Side-chain replacements in a nanobody designed against a DNA repair methyltransferase

The target was methylated-DNA--protein-cysteine methyltransferase, which repairs alkylated guanine by transferring the alkyl group to one of its own cysteines. The site comprised a helix face and the loops beside it.

Target sequence: MTGYAIYDYPFGQVKIGYEDDLITLIGPVKDQTDVKDRGEKTPLIDQVFQQITEYLAGKRKTFSINYRLSGTPFQERVWHALEKIPYGETRSYKEVAEAIGNPKAVRAIGGANNKNPIMIVVPCHRVLGADGSLTGYAGGIAMKQALVELEKKNK

Starting nanobody (VHH): EVQLVESGGGVVQPGGSLRLSCAASGFTIDDYFMHWVRQAPGKGPEWVSSIVPLIDLTLYADSVKGRFTISRDNSKNTLYLQMNSLRPEDTALYYCARTRANSNESIRDPGGYDYSSQGTLVTVSS

In silico complex, binder last:
Amino acid sequence: MTGYAIYDYPFGQVKIGYEDDLITLIGPVKDQTDVKDRGEKTPLIDQVFQQITEYLAGKRKTFSINYRLSGTPFQERVWHALEKIPYGETRSYKEVAEAIGNPKAVRAIGGANNKNPIMIVVPCHRVLGADGSLTGYAGGIAMKQALVELEKKNK
Amino acid sequence: EVQLVESGGGVVQPGGSLRLSCAASGFTIDDYFMHWVRQAPGKGPEWVSSIVPLIDLTLYADSVKGRFTISRDNSKNTLYLQMNSLRPEDTALYYCARTRANSNESIRDPGGYDYSSQGTLVTVSS
């Protein structure tokens, strides 16, 4: 069984989707077209919405959400490395490349980071350029900067 | 029509306080990153402070941290900057601005803001 709904957050509309009892998608709705099919909210994905709301309020640092990451073996290795970056910390793309044992894959890591299917919960916003620069985020650079600062404030 | 109208500038002695206001129309300020920017005589624009939409997160330039407080009143659709312990170096034209939440521009870069007010002069002098 699969399903989804569109939720409203301060940074815009977000689609939260599931397959069976596992979350498979938390991502921005990039198109500004009027989408009449906003899906159907369920207790499962309402809990995701609530936990992200608590996180954005600075009241939650960890998530109790069952999710599945599905991609290429390389993408999944990158995303699992992101899961290990603690709240309030950041890593460079080079550090992530080293952590997955592929230090020459820095550019490919950026691509996988940008394709993260589970935004915020899998913390791709915690990966920065070597000089601290903000690049590549599905919700936009302003949102990435805000999330980094939120976590720094509440660390 | 998007409009930002600021007020509250003036002349004040060092150590004094001023409160700037920025009334917004044509949009809801709680949906946007809202900013204060200042431009001293002969200098480029300098980011001062920002408030993040729907999140109780405020950001400050190091030069004003601890002295200035940004806030908003959503019922009046108005942004504020409380400026305390003012110094001569705070003398500048102050204006408010906004950035969309999904912007690919840095919060701290005034060049990326989509609307700005005209500005109100703050002069700190003996």

Residues were numbered sequentially along each chain, without an antibody scheme. The target helix presented the small A142 and A146, the nonpolar I141, M143 and L150, and the polar Q145, E149 and K153, while the loops contributed P10, F11, G139 and G140. All structures and outcomes were computed predictions, and none was measured in a laboratory.

1. The first variant carried D56→E + R100→K + S103→K. Binder D56 had made a backbone hydrogen bond to target K153, R100 had grazed target A142, and S103 had bonded backbone to backbone with target I141 and A142. Once these replacements were introduced, predicted binding became weaker, and the starting design was kept. No reliable pose emerged. Longer side chains may have disturbed the backbone bonds, but no single replacement could be blamed.

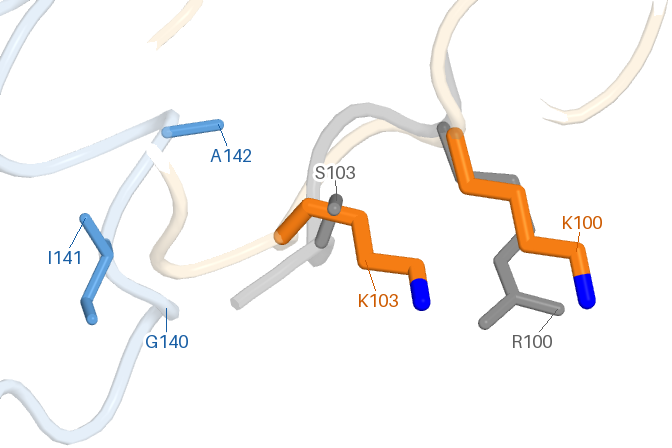
Binder S103→K + R100→K laid onto the earlier pose near target G140, I141 and A142, with old side chains gray, new ones orange and target residues blue. The close-ups each come from a single predicted structure, whose polar contacts are dashed; the text counts only contacts that most of the models share.

2. In F33→Y + I107→P + R108→G, binder F33 had rested on target A142 and A146. I107 had covered both alanines and hydrogen-bonded through the backbone to target Q145, and R108 had formed a salt bridge with target E149. What the set produced was weaker predicted binding, and it was dropped. The binder could not be placed with confidence. A buried hydroxyl, proline's missing amide hydrogen or the lost charge might each have contributed.

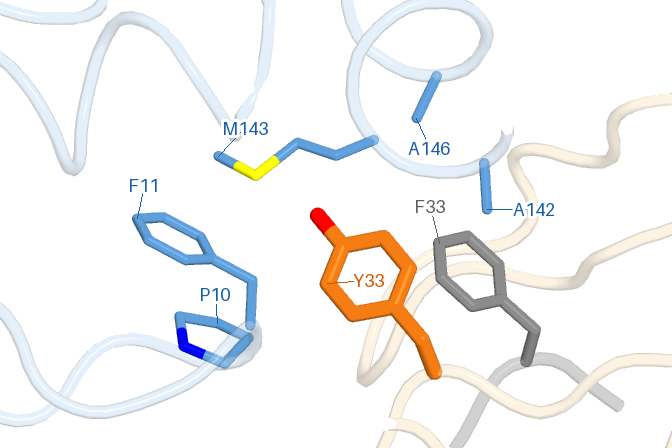
Binder F33→Y with target P10, F11, A142, M143 and A146.

3. A101→L + S106→M altered an alanine that had lain against target F11 and a serine that had hydrogen-bonded to target Q145. The prediction was that the pair weakened binding, so neither was kept. The pose was uncertain, perhaps because the larger side chains crowded a closely fitting loop.

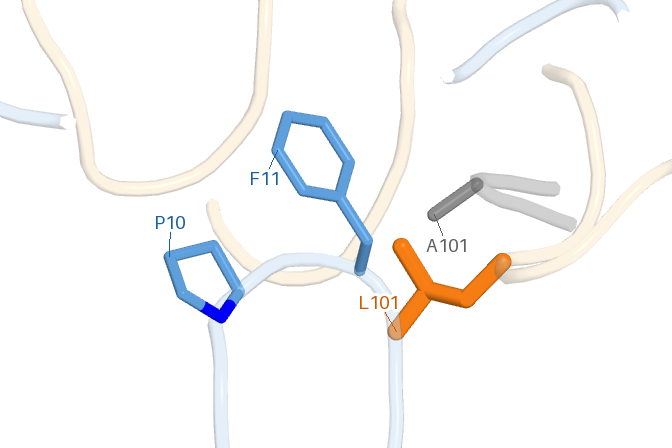
Binder A101→L beside target P10 and F11.

4. Before L59→R + N102→M, binder L59 had leaned on target E149, and N102 had brushed target F11, G139 and G140. Once both were replaced, the nanobody became a weaker binder in the model, and the starting design stood. Arginine might have paired with the glutamate, but there was no dependable pose to show this or to explain the loss.

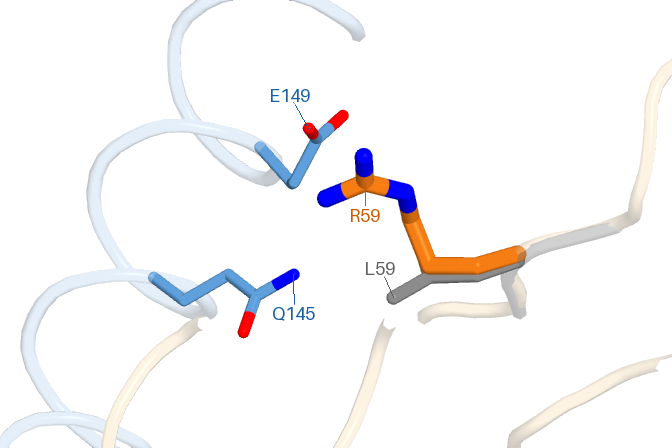
Binder L59→R laid onto the earlier pose near target Q145 and E149.

5. D31→N + L54→F changed an aspartate without steady contact and a leucine resting on target P10. What they produced was tighter predicted binding, making this the best design so far. Binder F54 spanned target P10, F11 and M143, while N31 grazed P10. Binder I55 gained target A146 and L150, which binder V52 and L57 respectively lost. The aromatic ring plausibly filled the nonpolar patch more fully, although its effect was not isolated.

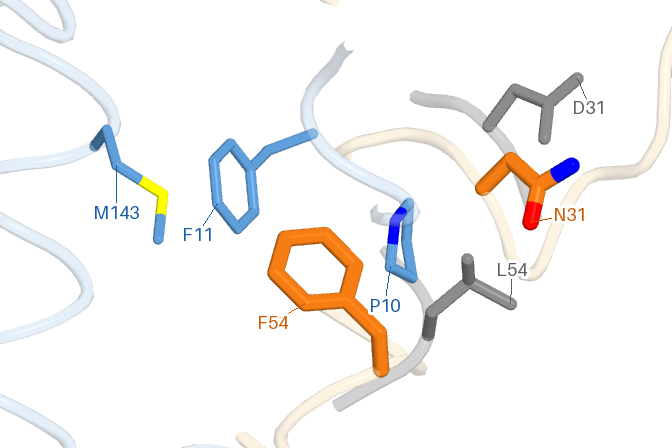
Binder L54→F + D31→N with target P10, F11 and M143.

6. L59→V + R108→Q shortened the leucine that had originally met target E149 and replaced an arginine that by now only skimmed target Q145. The pair was expected to weaken binding greatly and was discarded. No trustworthy pose was found. Valine may have lacked the necessary reach, though the glutamine could have shared responsibility.

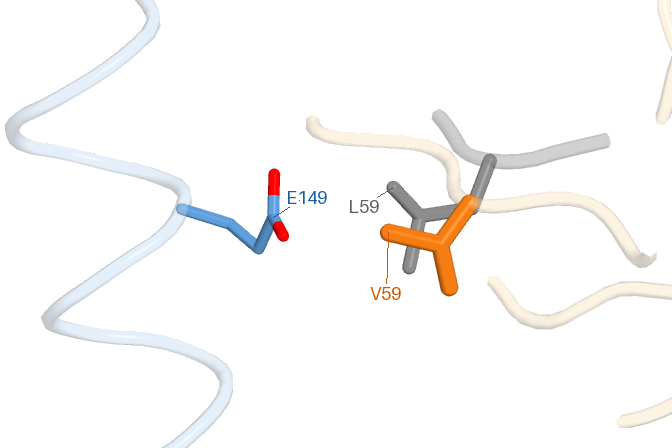
Binder L59→V beside target E149.

7. In F33→I + N104→Y, binder F33 had covered target A142, M143 and A146, and N104 had lightly touched target G140 and I141. Once these were introduced, predicted binding became far weaker, and neither was retained. The binder's placement was unresolved. Losing a flat ring over the helix, or adding bulk beside the target's glycine loop, could have been the cause.

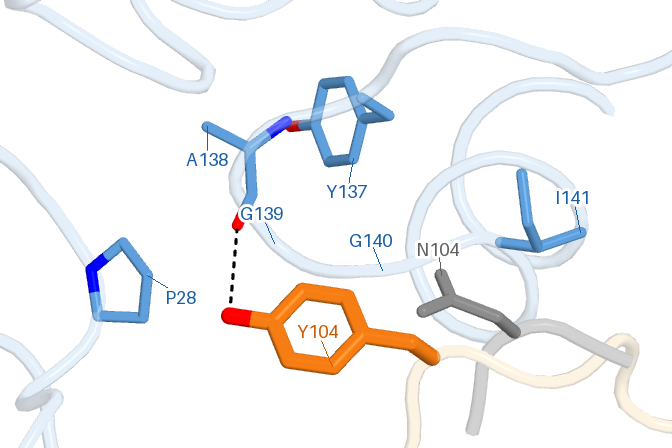
Binder N104→Y with target P28, Y137, A138, G139, G140 and I141.

8. E105→Y stood alone, at a residue whose backbone had hydrogen-bonded to that of target A142. What it produced was tighter modelled binding, and it was carried forward. Binder Y105 kept the same bond and added no contact, so the contacts did not explain the gain. An effect on loop shape or charge was possible.

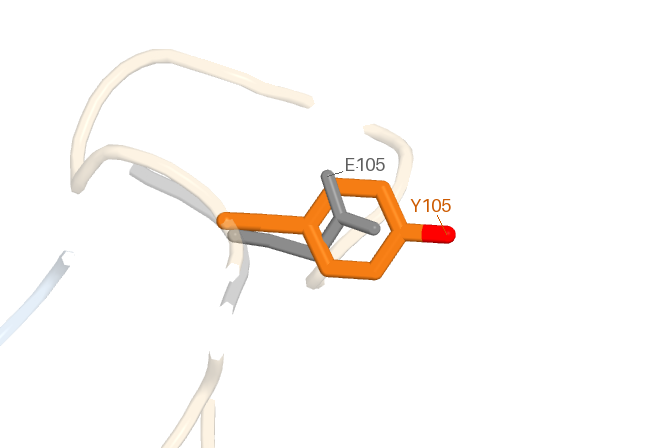
Binder E105→Y, with no target residue close enough to be drawn.

9. F33→M, also made alone, removed the ring lying over target A142 and A146. The prediction was that it weakened binding severely, so phenylalanine stayed. Binder M33 touched target F11 and A142 but not A146. Binder F54 also lost target F11 and M143, and binder A101 lost F11. This suggested that the rigid ring both covered the helix and organized its neighbours, as a flexible chain could not.

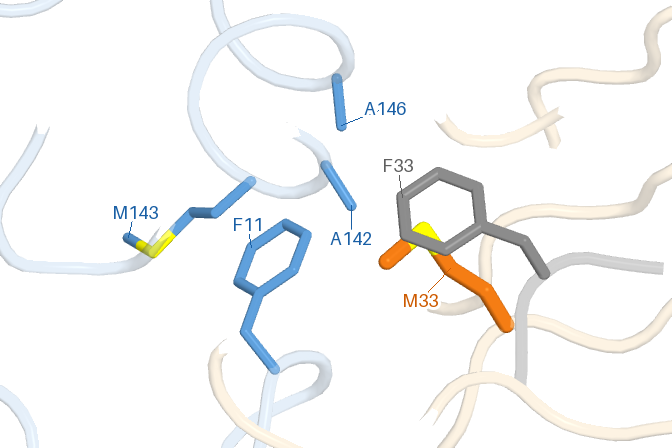
Binder F33→M with target F11, A142, M143 and A146.

10. F54→I + Y105→V replaced the ring against target P10, F11 and M143 and the tyrosine whose backbone bonded to target A142. Once the pair was introduced, the nanobody became a far weaker predicted binder, and both aromatics were kept. Binder I54 reached the same residues, but V105 lost the hydrogen bond and scarcely met A142. Valine's β-branching may have distorted the loop, although poorer filling by isoleucine could not be excluded.

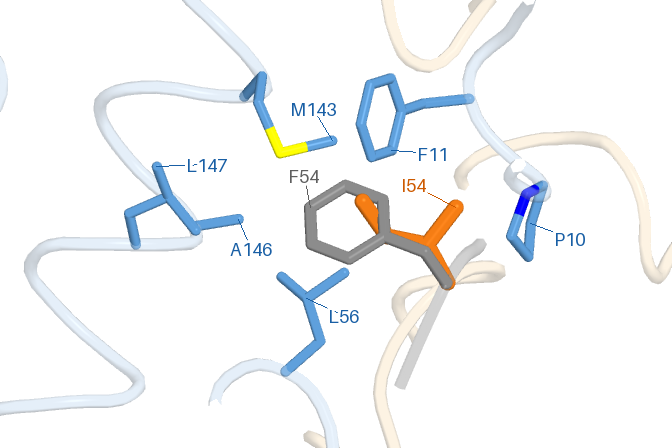
Binder F54→I with target P10, F11, L56, M143, A146 and L147.

11. S103→L + S106→F enlarged two serines, the first bonded to the backbone of target I141 and A142, the second in slight contact with target I141 and Q145. What resulted was much weaker computed binding, and the variant was set aside. It had no reliable pose. Bulk may have prevented the close approach that backbone pairing requires, consistent with the earlier variant containing S103→K.

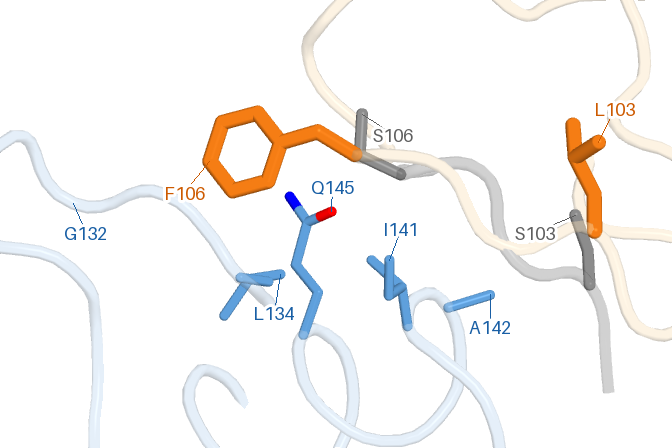
Binder S103→L + S106→F with target G132, L134, I141, A142 and Q145.

12. Before N31→G + A101→P, binder N31 had grazed target P10 and A101 had rested on target F11. The pair was predicted to leave binding about the same, and the best design so far was unchanged. Binder G31 had no steady contact, while P101 still met F11. Proline seemed tolerated, unless opposing effects had cancelled.

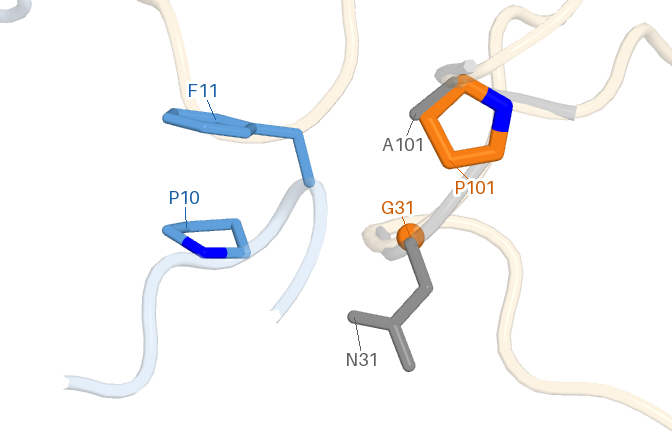
Binder A101→P + N31→G with target P10 and F11.

13. N104→D + R108→G altered two marginal contacts, the asparagine's with target G140 and I141 and the arginine's with target Q145. Once they were introduced, predicted binding became tighter, and both were adopted. Binder D104 brushed target Y137 as well as G140 and I141, and G108 had no steady partner. These small differences hardly explained the gain, though the arginine was evidently dispensable in this design.

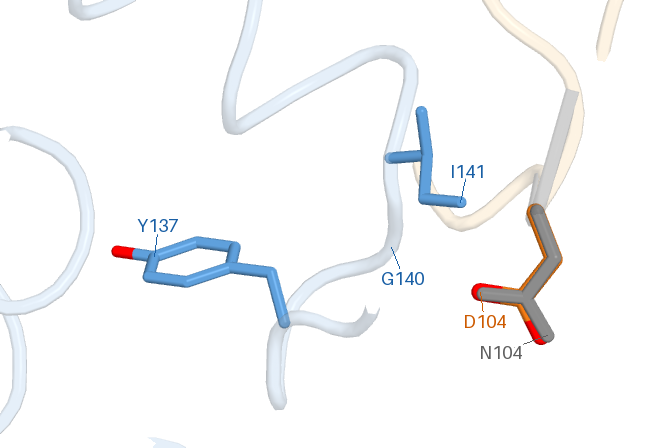
Binder N104→D with target Y137, G140 and I141.

14. In D30→N + V52→I + S106→P, binder D30 had lacked steady contact, V52 had returned to target A146, and S106 had skimmed target L134, I141 and Q145. What the set produced was tighter predicted binding, and all three were kept. Binder P106 settled against target I141, while N30 grazed target P10 and N31 now rested on it. I52 had no steady contact, and binder L57 lost a regained contact with target L150. Proline may have stiffened the loop while adding nonpolar surface, but the credit could not be divided.

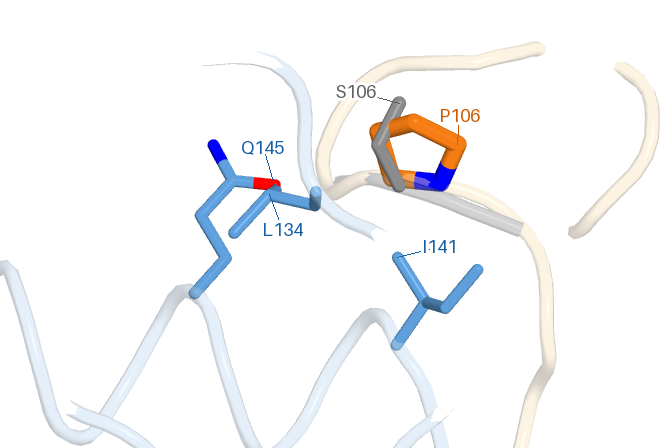
Binder S106→P with target L134, I141 and Q145.

15. A101→P + G111→R + Y113→F changed the alanine against target F11 and two residues without steady target contact. The expectation was that they weakened binding, and none was retained. None of the new residues held a steady contact, and binder N31 lost its hold on target P10. Since P101 had been tolerated before, its companions or the altered background may have shifted the loop.

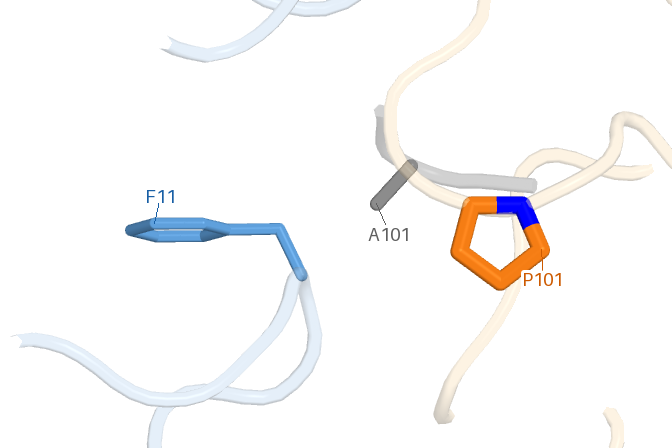
Binder A101→P beside target F11.

16. P53→I + A101→P replaced a proline without steady contact and, again, the alanine against target F11. Once the pair was introduced, the nanobody became a tighter binder in the model, and both were kept. Binder P101 retained F11 and gained a backbone hydrogen bond with target M143, necessarily through its own carbonyl. I53 had no steady contact, and binder L57 left target A146. Given the differing outcomes with P101, any benefit from it probably depended on context, perhaps here on a freer neighbouring loop.

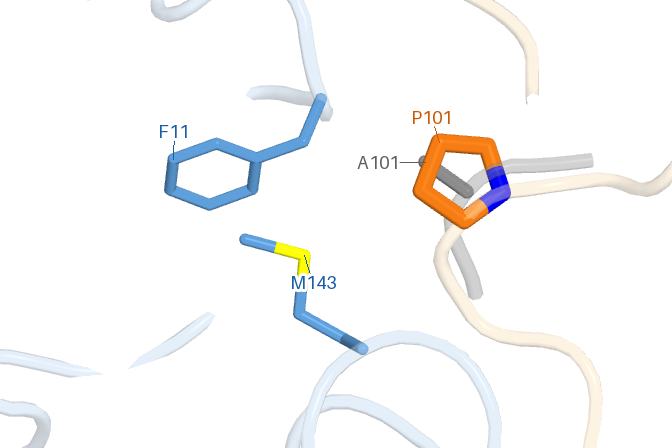
Binder A101→P with target F11 and M143.

Variant 16 was the best design overall, with a confidently modelled interface and far better predicted binding than the start. It carried D30→N + D31→N + V52→I + P53→I + L54→F + A101→P + N104→D + E105→Y + S106→P + R108→G.

Final sequence: EVQLVESGGGVVQPGGSLRLSCAASGFTINNYFMHWVRQAPGKGPEWVSSIIIFIDLTLYADSVKGRFTISRDNSKNTLYLQMNSLRPEDTALYYCARTRPNSDYPIGDPGGYDYSSQGTLVTVSS

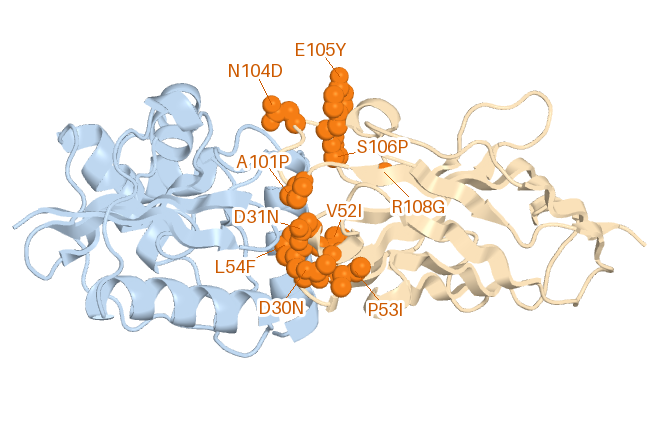
The final complex, with the target pale blue, the binder pale orange and side chains that differ from the start as orange spheres.

The predictions favored nonpolar cover for the target's helix and adjoining patch. Binder F33 and I107 lay over target A142 and A146, aromatic F54 met target P10, F11 and M143, and aliphatic I55 met target L56, A146 and L150. At the edges, binder N31 rested on target P10, L57 and L59 lay against target E149, and acidic D56 formed a salt bridge and a backbone hydrogen bond with target K153.

They also favored a closely fitting binder loop held by backbone hydrogen bonds, from S103 to target I141 and A142, P101 to target M143, and I107 to target Q145. Compact residues suited binder positions 101, 103 and 106, and tyrosine was preferred to glutamate at 105. The clearest thing to avoid was replacing binder F33. On the less direct evidence of combined replacements, the predictions also disfavored bulky side chains at 101, 103 and 106, replacing L59, and exchanging the aromatics at 54 and 105 for β-branched residues.